# Mutations in a nanobody directed at a Streptomyces STAS domain protein

The target is a STAS domain protein from Streptomyces.

Target sequence: MTTHPEQHLQLTTVDTQDSVHIDIRGDLDYLSADALVEEATAQLTERPALTDLHLGCSGLEAIDSMGLSALLMIHRHTSVAGVRLHLDDRPGTLDRILHLTGTLEYLTSSPPSRTTQLMNDNAPASRPTRLDSNT

Starting nanobody, numbered sequentially rather than by an antibody scheme: QVQLQESGGGLVQPGGSLRLSCAASGSSISRYLVGWYRQDPGKGRELVALIDVAGGPFYAGSVKGRFTISRDNAKNTVYLEMSSLKPEDTAVYYCNAWVFTSTGGDTDFWGQGTQVTVSS

A model of the two together, with the target as the first chain:
């Protein structure tokens, strides 16, 4: 008898100077949602100069309510950190879910209204966009 | 399959408060994204608030600062605490637990709704 981790989600992370791309392949559901949240959070923590986080969604095959919750949580983390979240190449099934729930604008905009953030927004989490120059 | 039952609606004066409950049965709601929606006659349903698995809330701009969504997974229940109620908040309020599938069939579970009426 062998214990196997669930492997129906693959994440491939590619970084640049001020942005990170996490390519998502497979199912984003109750078995895998934590893995995406952990990866996104690690990138935010390890890269204080980050300005943009891109989730590449073209390989996303399925998403359940826990998967959507993961995207909402990631957006909360990126907003606190002053990082813009992008949901790139969303398949039609994801777009439909975001429209049905009314969450599309929230997930694809700059940080949400300050009222939503007031409980934990007492520090300058934002970093200015860095234009690379000879320093 | 989850079944949802709303309660806590009623008639209240402007500035008053109500707490709506969305009690789930049939399965645990702990892994679902749950939302409150409201509907005026002749209009579509409007998102009011959502709560994620970790208890992270989202609010429509029209209710920010006045409404609080919360979940109690031990009671299998989601709450909407409404304060500073205005006549514009008058509506039937519905909760929904979202289930999405890879086959392109989405399933959502709606309650029957509870009427909230704000008038003097």
């Amino acid at each position: 008898m062998t214990t196997h981790p669930e492997q129906h989600l693959q994440l491939t992370t590619v970084d640049t100077q001020d942005s990170v791309h996490i390519d998502i392949r497979g199912d984003l559901d109750y078995l895998s949602a934590d893995a995406l949240v952990e990866e996104a959070t690690a990138q935010l923590t390890e890269r204080p100069a980050l300005t943009d986080l891109h989730l590449g969604c073209s390989g996303l095959e399925a998403i359940d309510s826990m998967g959507l919750s993961a995207l909402l949580m990631i957006h909360r983390h990126t907003s606190v950190a002053g990082v813009r979240l992008h949901l790139d190449d969303r398949p039609g099934t994801l777009d439909r879910i975001l429209h049905l729930t009314g969450t599309l604008e929230y997930l694809t905009s700059s940080p949400p209204s300050r009222t939503t953030q007031l409980m934990n927004d007492n520090a300058p989490a934002s970093r200015p966009t860095r234009l690379d120059s000879n320093t | 399959q989850v079944q949802l039952q709303e309660s806590g609606g009623g008639l209240v004066q402007p500035g008053g408060s109500l707490r709506l409950s969305c009690a789930a049965s049939g399965s645990s709601i702990s892994r679902y994204l749950v939302g409150w929606y409201r509907q005026d006659p002749g209009k579509g349903r409007e998102l009011v608030a959502l709560i994620d698995v970790a208890g992270g809330p989202f609010y429509a701009g029209s209710v920010k600062g006045r409404f609080t969504i919360s979940r109690d997974n031990a009671k299998n229940t989601v709450y909407l605490e409404m304060s500073s109620l205005k006549p514009e908040d008058t509506a039937v309020y519905y909760c929904n637990a979202w289930v999405f599938t890879s086959t392109g069939g989405d399933t959502d579970f709606w309650g029957q709704g509870t009427q909230v009426t704000v008038s003097s």

All structures and binding effects described here are computed predictions, not measurements.

## Asp106Gly

Asp106Gly, in CDR3, weakens predicted binding, so the starting design remains the template, the best design so far on which each variant is built. Asp106 forms a salt bridge with target Arg96, whereas the glycine variant cannot be placed reliably. Removing the side chain may cost an anchor or loosen the loop.

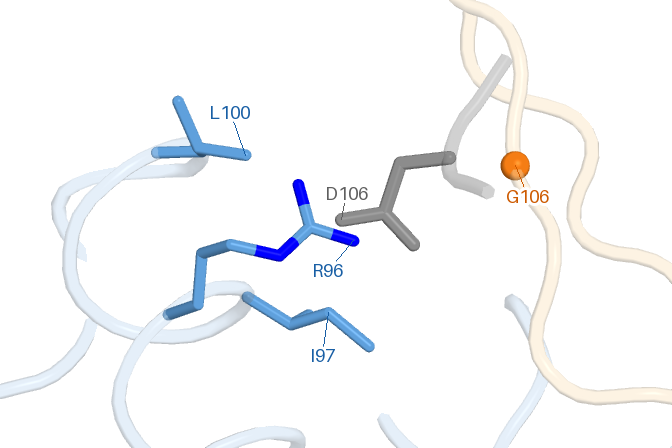
Asp106Gly near target Arg96, Ile97 and Leu100, with the old side chain in gray, the new residue in orange and target residues in blue. Only one of the repeated predictions is pictured each time, with dashes for its possible hydrogen bonds; only those that persist from model to model count as bonds in the text.

## Asp52Phe

With Asp52Phe in CDR2, predicted binding is weaker and the template is unchanged. Phenylalanine cannot reproduce the salt bridge from Asp52 to target Arg76 and may be too bulky, although no dependable pose is available to show this.

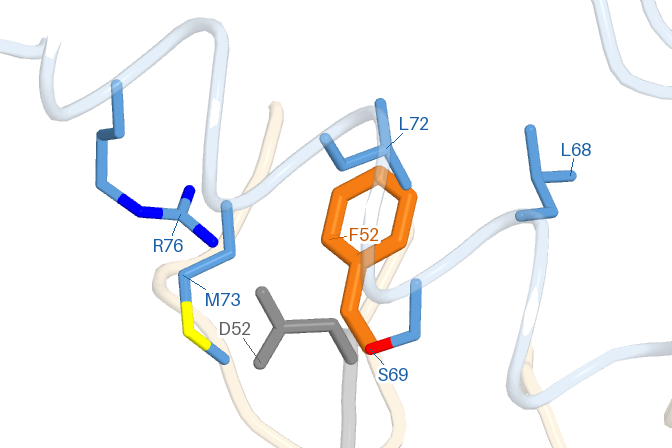
Asp52Phe laid onto the template's pose, near target Ser69, Leu72, Met73 and Arg76.

## Val53Phe

The CDR2 mutation Val53Phe leaves predicted binding about the same and is not kept. Valine lies against target Met66 and Ser69; phenylalanine also reaches Ser65, and a shift in pose brings binder Phe58 onto target Leu72. The added contacts yield no evident benefit.

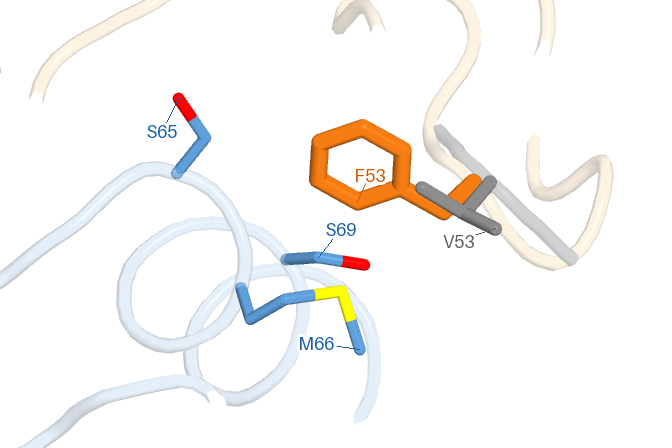
Val53Phe with target Ser65, Met66 and Ser69, the old binder laid onto the new pose.

## Gly56Asn

Gly56Asn, in CDR2, makes predicted binding much stronger, and this variant becomes the template. Glycine only grazes target Arg76, whereas asparagine rests against Met73. The nanobody also repositions so that its Phe58 meets target Leu72 and Met73. The gain plausibly reflects both the new side chain and better burial of this hydrophobic helical surface.

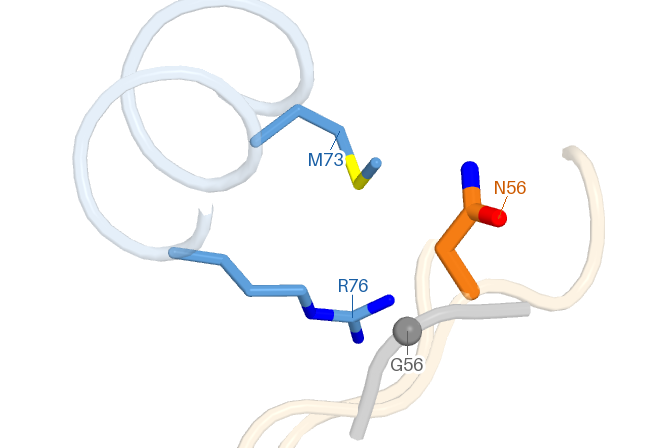
Gly56Asn with target Met73 and Arg76.

## Phe100His

Predicted binding is weaker with Phe100His in CDR3, and the mutation is dropped. Phe100 contacts target Asp64, Ser65, Ile97 and Thr101, and its backbone hydrogen-bonds to Ser65. Histidine merely brushes Asp64 and Ser65 in a shifted pose, although binder Trp98 picks up target Ser65 and Ile97. A smaller, more polar ring seems ill suited to this partly hydrophobic site.

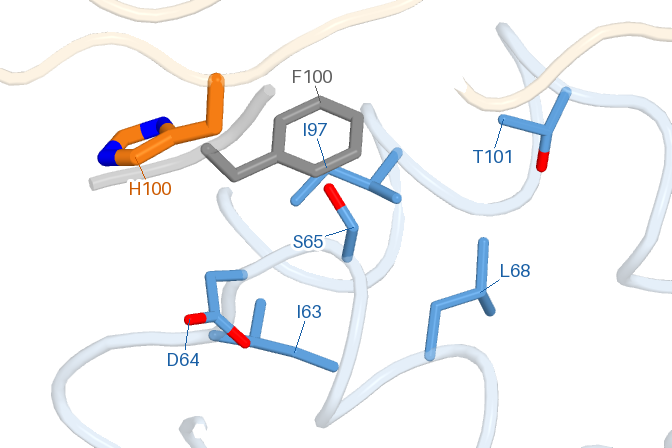
Phe100His with target Asp64, Ser65, Ile97 and Thr101.

## Asp52Tyr

Asp52Tyr gives much weaker predicted binding and is discarded. In the current template, Asp52 touches and hydrogen-bonds to target Ser69; the tyrosine variant has no reliable pose. Together with Asp52Phe, this suggests that the site suits a short polar side chain better than an aromatic ring.

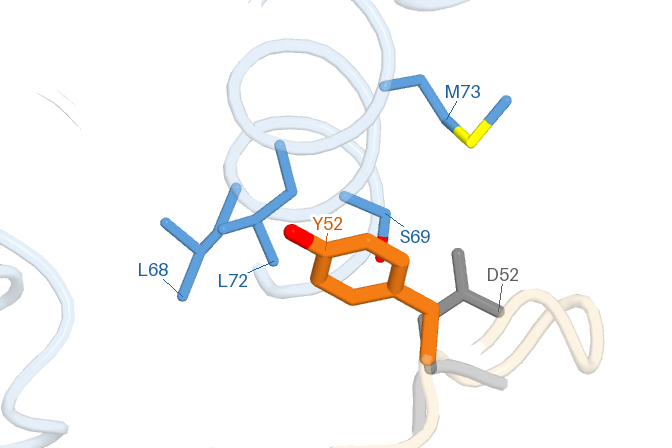
Asp52Tyr laid onto the template's pose, near target Leu68, Ser69, Leu72 and Met73.

## Val53Ile/Thr107Tyr

Combining mutations in CDR2 and CDR3, Val53Ile/Thr107Tyr weakens predicted binding, and neither is retained. Isoleucine contacts target Met66 as valine does, while Tyr107 makes no consistent contact in place of threonine's faint one with target Leu100. The pose moves, and framework Leu47 leaves target Gly102. The loss cannot be assigned to either mutation alone.

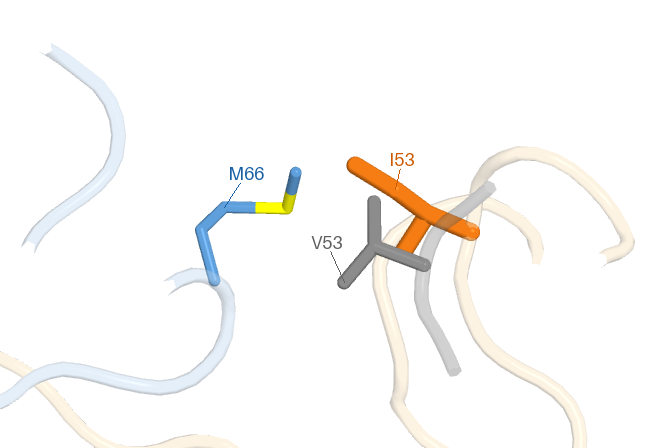
Val53Ile with target Met66.

## Phe58Met/Phe100His

For Phe58Met/Phe100His, predicted binding is much weaker, so the template stands. Phe58 in CDR2 spans target Leu72, Met73, Arg76 and Tyr106, and Phe100 bridges target Ser65 and Ile97. Without these phenylalanines, no trustworthy pose emerges. The drop exceeds that of Phe100His alone, suggesting that the Phe58 ring also matters.

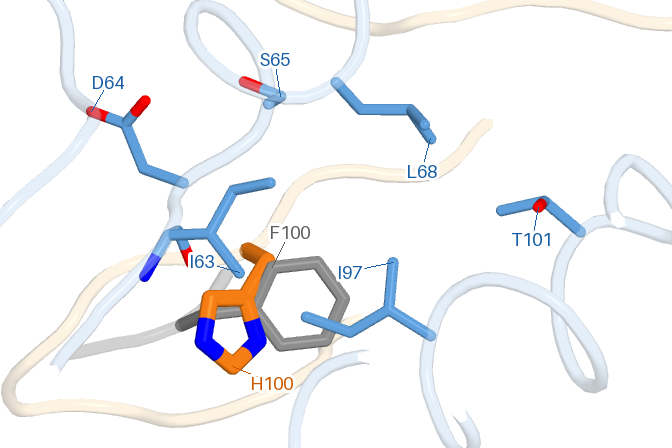
Phe100His from the double variant, with target Asp64, Ser65, Ile97 and Thr101.

## Val53Pro/Asp106Leu

Val53Pro/Asp106Leu strengthens predicted binding, and both mutations enter the template. Pro53 keeps the contact with target Met66 and adds Ser65. Asp106 has no stable partner by this stage, whereas leucine reaches target Ile97 and Leu100. Binder Asn56 loses target Met73, and binder Phe100 loses target Thr101. Hydrophobic burial by leucine and stiffening of CDR2 by proline are both plausible, but neither is tested separately.

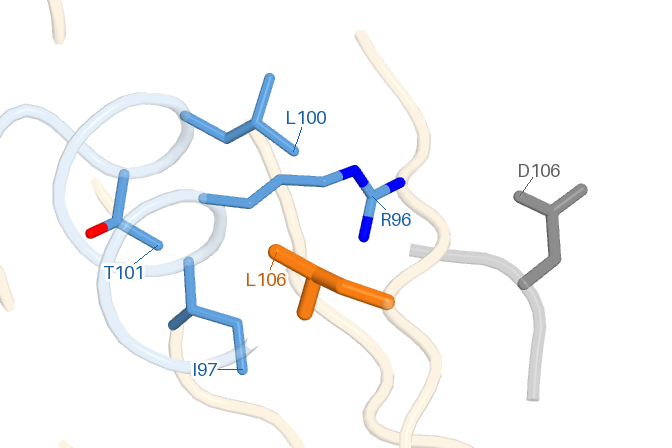
Asp106Leu with target Arg96, Ile97, Leu100 and Thr101, the old binder laid onto the new pose.

## Leu33Met/Trp98Leu

Predicted binding is essentially unchanged by Leu33Met/Trp98Leu, which is not carried forward. In CDR1, methionine keeps target Leu68 and adds Ser69; in CDR3, leucine keeps target Thr101 but gives up Leu100. As the pose shifts, binder Asn56 and Phe58 gain target Met73 and Tyr106, respectively, and Phe100 gains a backbone-to-backbone hydrogen bond with target Ser65. Binder Pro53 and Leu106 lose target Ser65 and Ile97, so gains and losses may cancel.

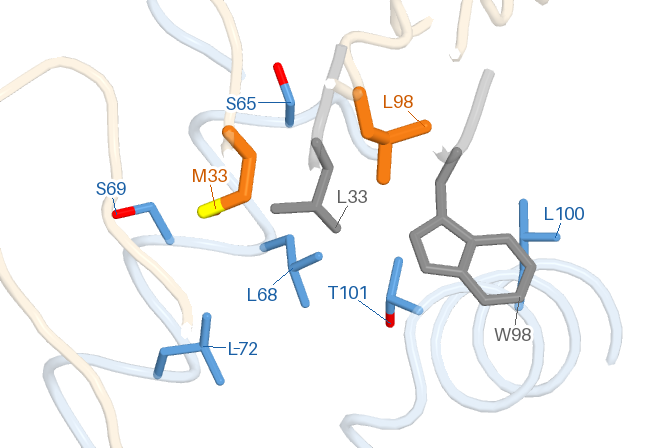
Leu33Met/Trp98Leu with target Leu68, Ser69, Leu100 and Thr101.

## Ala54Val

Ala54Val, in CDR2, has little effect on predicted binding, and alanine stays. Valine turns a marginal contact with target Met66 into a fuller one, perhaps to little purpose because binder Pro53 already engages that methionine.

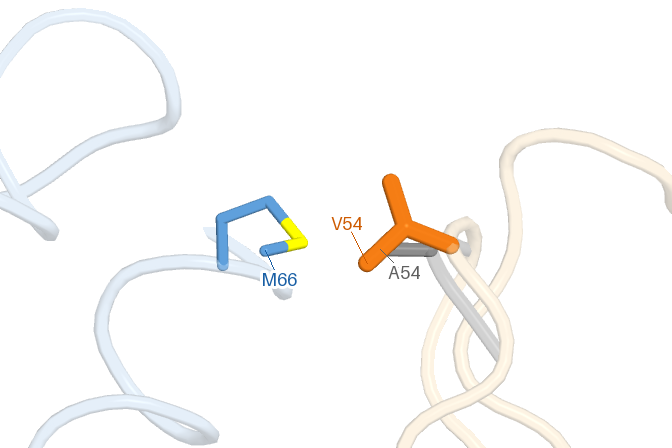
Ala54Val with target Met66, the old binder laid onto the new pose.

## Trp98Phe

With Trp98Phe, predicted binding is stronger, making this variant the template. Tryptophan lies against target Leu100 and Thr101, whereas phenylalanine contacts Leu68 and Thr101. In the adjusted pose, binder Leu33 moves from target Leu68 to Ser65, Leu50 meets target Leu72, and Asn56 regains target Met73. Binder Pro53 and Leu106 release target Ser65 and Ile97. The smaller ring may let the nanobody settle better against the helices.

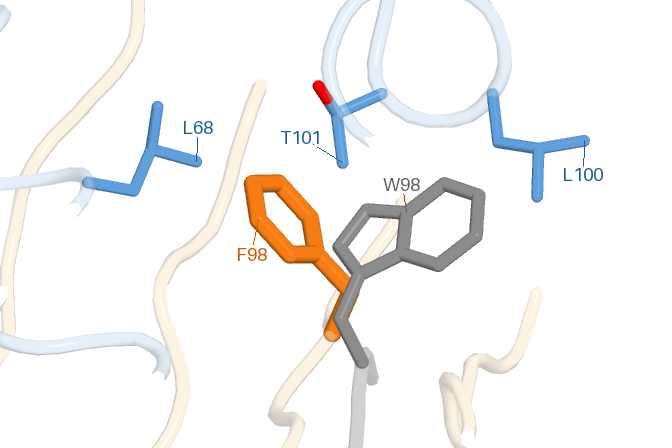
Trp98Phe with target Leu68, Leu100 and Thr101.

## Phe98Leu

Phe98Leu weakens predicted binding and is not adopted. Leucine holds target Thr101 but loses Leu68, which binder Leu33 takes up instead. That replacement apparently does not make up for a ring that reaches both.

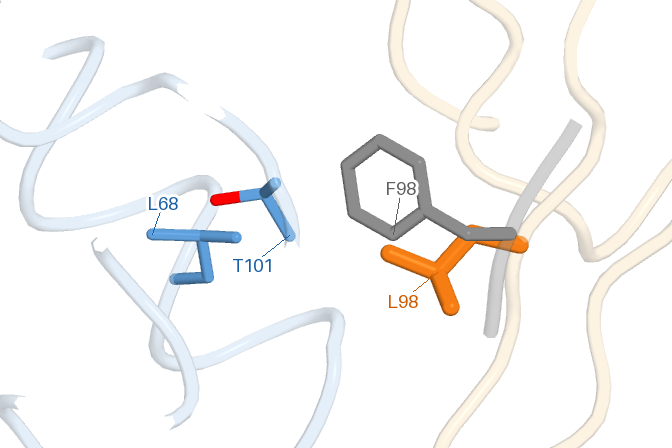
Phe98Leu with target Leu68 and Thr101.

## Phe98Val

Predicted binding is also weaker with Phe98Val, so phenylalanine remains. Valine loses target Leu68 and scarcely reaches Thr101; the pose shifts, and binder Leu33 again moves onto Leu68. Like leucine, valine seems too small for the space.

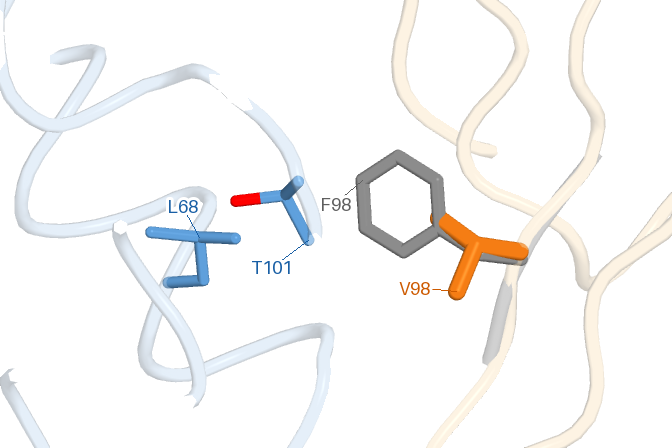
Phe98Val with target Leu68 and Thr101.

## Phe100Ile

Phe100Ile gives predicted binding similar to that of the template, which is retained. Isoleucine loses target Ile63 but preserves the contacts with Asp64, Ser65, Leu68 and Ile97 and the backbone hydrogen bonds to Ser65. Set beside histidine on an earlier template, this suggests that hydrophobicity matters more here than aromaticity.

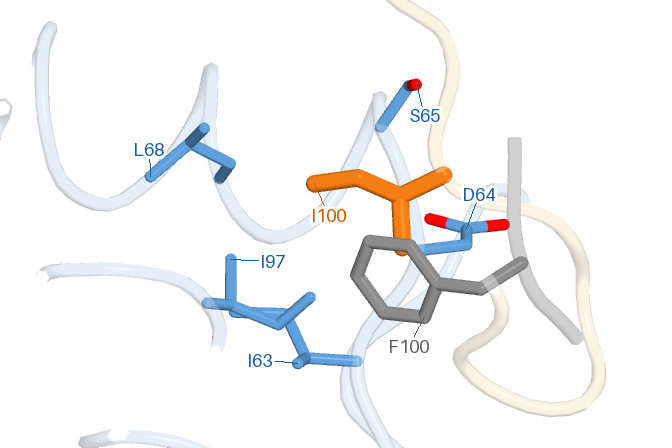
Phe100Ile with target Ile63, Asp64, Ser65, Leu68 and Ile97.

## Leu33Met

On its own, Leu33Met makes no appreciable difference to predicted binding and is left out. The side chain trades target Ser65 for Ser69, and binder Leu50 loses target Leu72. The position appears to tolerate either of these similarly sized nonpolar residues.

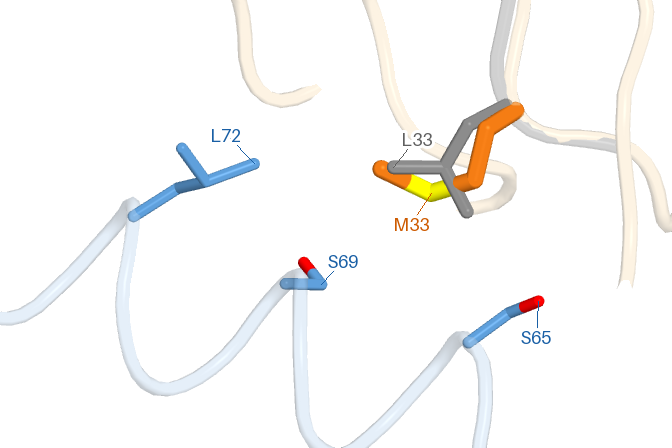
Leu33Met with target Ser65, Ser69 and Leu72.

## Phe98Tyr/Thr101Leu

The CDR3 pair Phe98Tyr/Thr101Leu makes predicted binding much weaker and is rejected. Tyr98 keeps target Thr101 and hydrogen-bonds to the backbone of target Leu100, but loses Leu68. The binder's own Thr101 skims target Ile63 and Asp64, while its leucine replacement finds no lasting partner.

Binder Leu33, Leu50 and Phe100 lose target Ser65, Leu72 and Ile63, respectively, as binder Asp52, Pro53 and Phe58 gain target Met66, Ser65 and Ser69. The hydroxyl may draw the ring away from Leu68, but either mutation could be responsible.

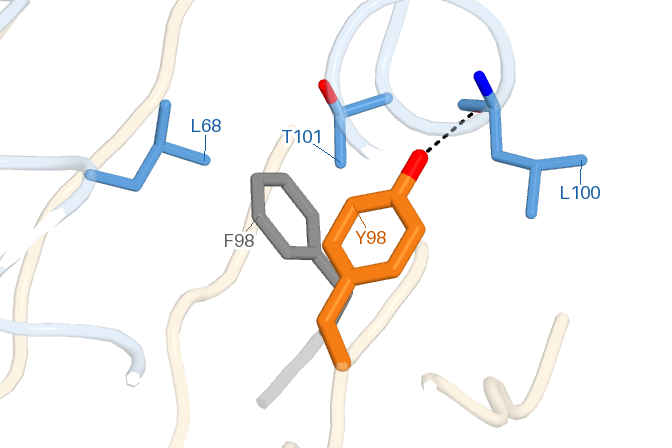
Phe98Tyr with target Leu68, Leu100 and Thr101.

## Val53Pro/Gly56Asn/Trp98Phe/Asp106Leu

The best design overall carries Val53Pro/Gly56Asn/Trp98Phe/Asp106Leu. Its predicted binding is much stronger than that of the starting nanobody, and its interface is modelled with confidence.

Final sequence: QVQLQESGGGLVQPGGSLRLSCAASGSSISRYLVGWYRQDPGKGRELVALIDPAGNPFYAGSVKGRFTISRDNAKNTVYLEMSSLKPEDTAVYYCNAFVFTSTGGLTDFWGQGTQVTVSS

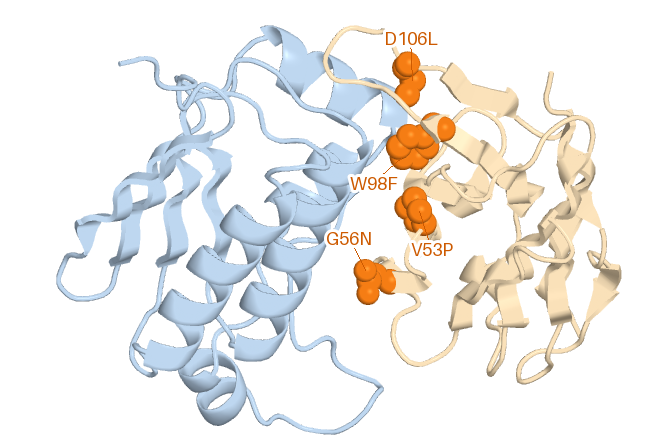
The final complex, with the target in pale blue, the binder in pale orange and side chains that differ from the start as orange spheres.

## What the predictions favor

The predictions favor well-fitted hydrophobic side chains against a largely helical target surface. In CDR3, position 98 does best with phenylalanine, which spans target Leu68 and Thr101. Position 100 accepts phenylalanine or isoleucine against target Leu68 and Ile97, with its backbone bonded to Ser65. Leu106 on target Leu100 and CDR2 Pro53 on target Met66 are supported as a pair.

Elsewhere in CDR2, the models favor aromatic Phe58 across target Leu72, Met73, Arg76 and Tyr106, asparagine over glycine at 56 beside target Met73, and short, polar Asp52 beside target Ser69. Hydrogen bonds from framework Tyr37 to the backbone of target Thr101, and from the binder's Pro57 backbone to target Arg76, are present but untested.

The changes to avoid in the binder are aromatic rings at 52, smaller aliphatic residues in place of Phe98, histidine at 100, glycine at 106, and the pairs Val53Ile/Thr107Tyr and Phe98Tyr/Thr101Leu. Extra bulk at 53 or 54 can add contact without strengthening predicted binding.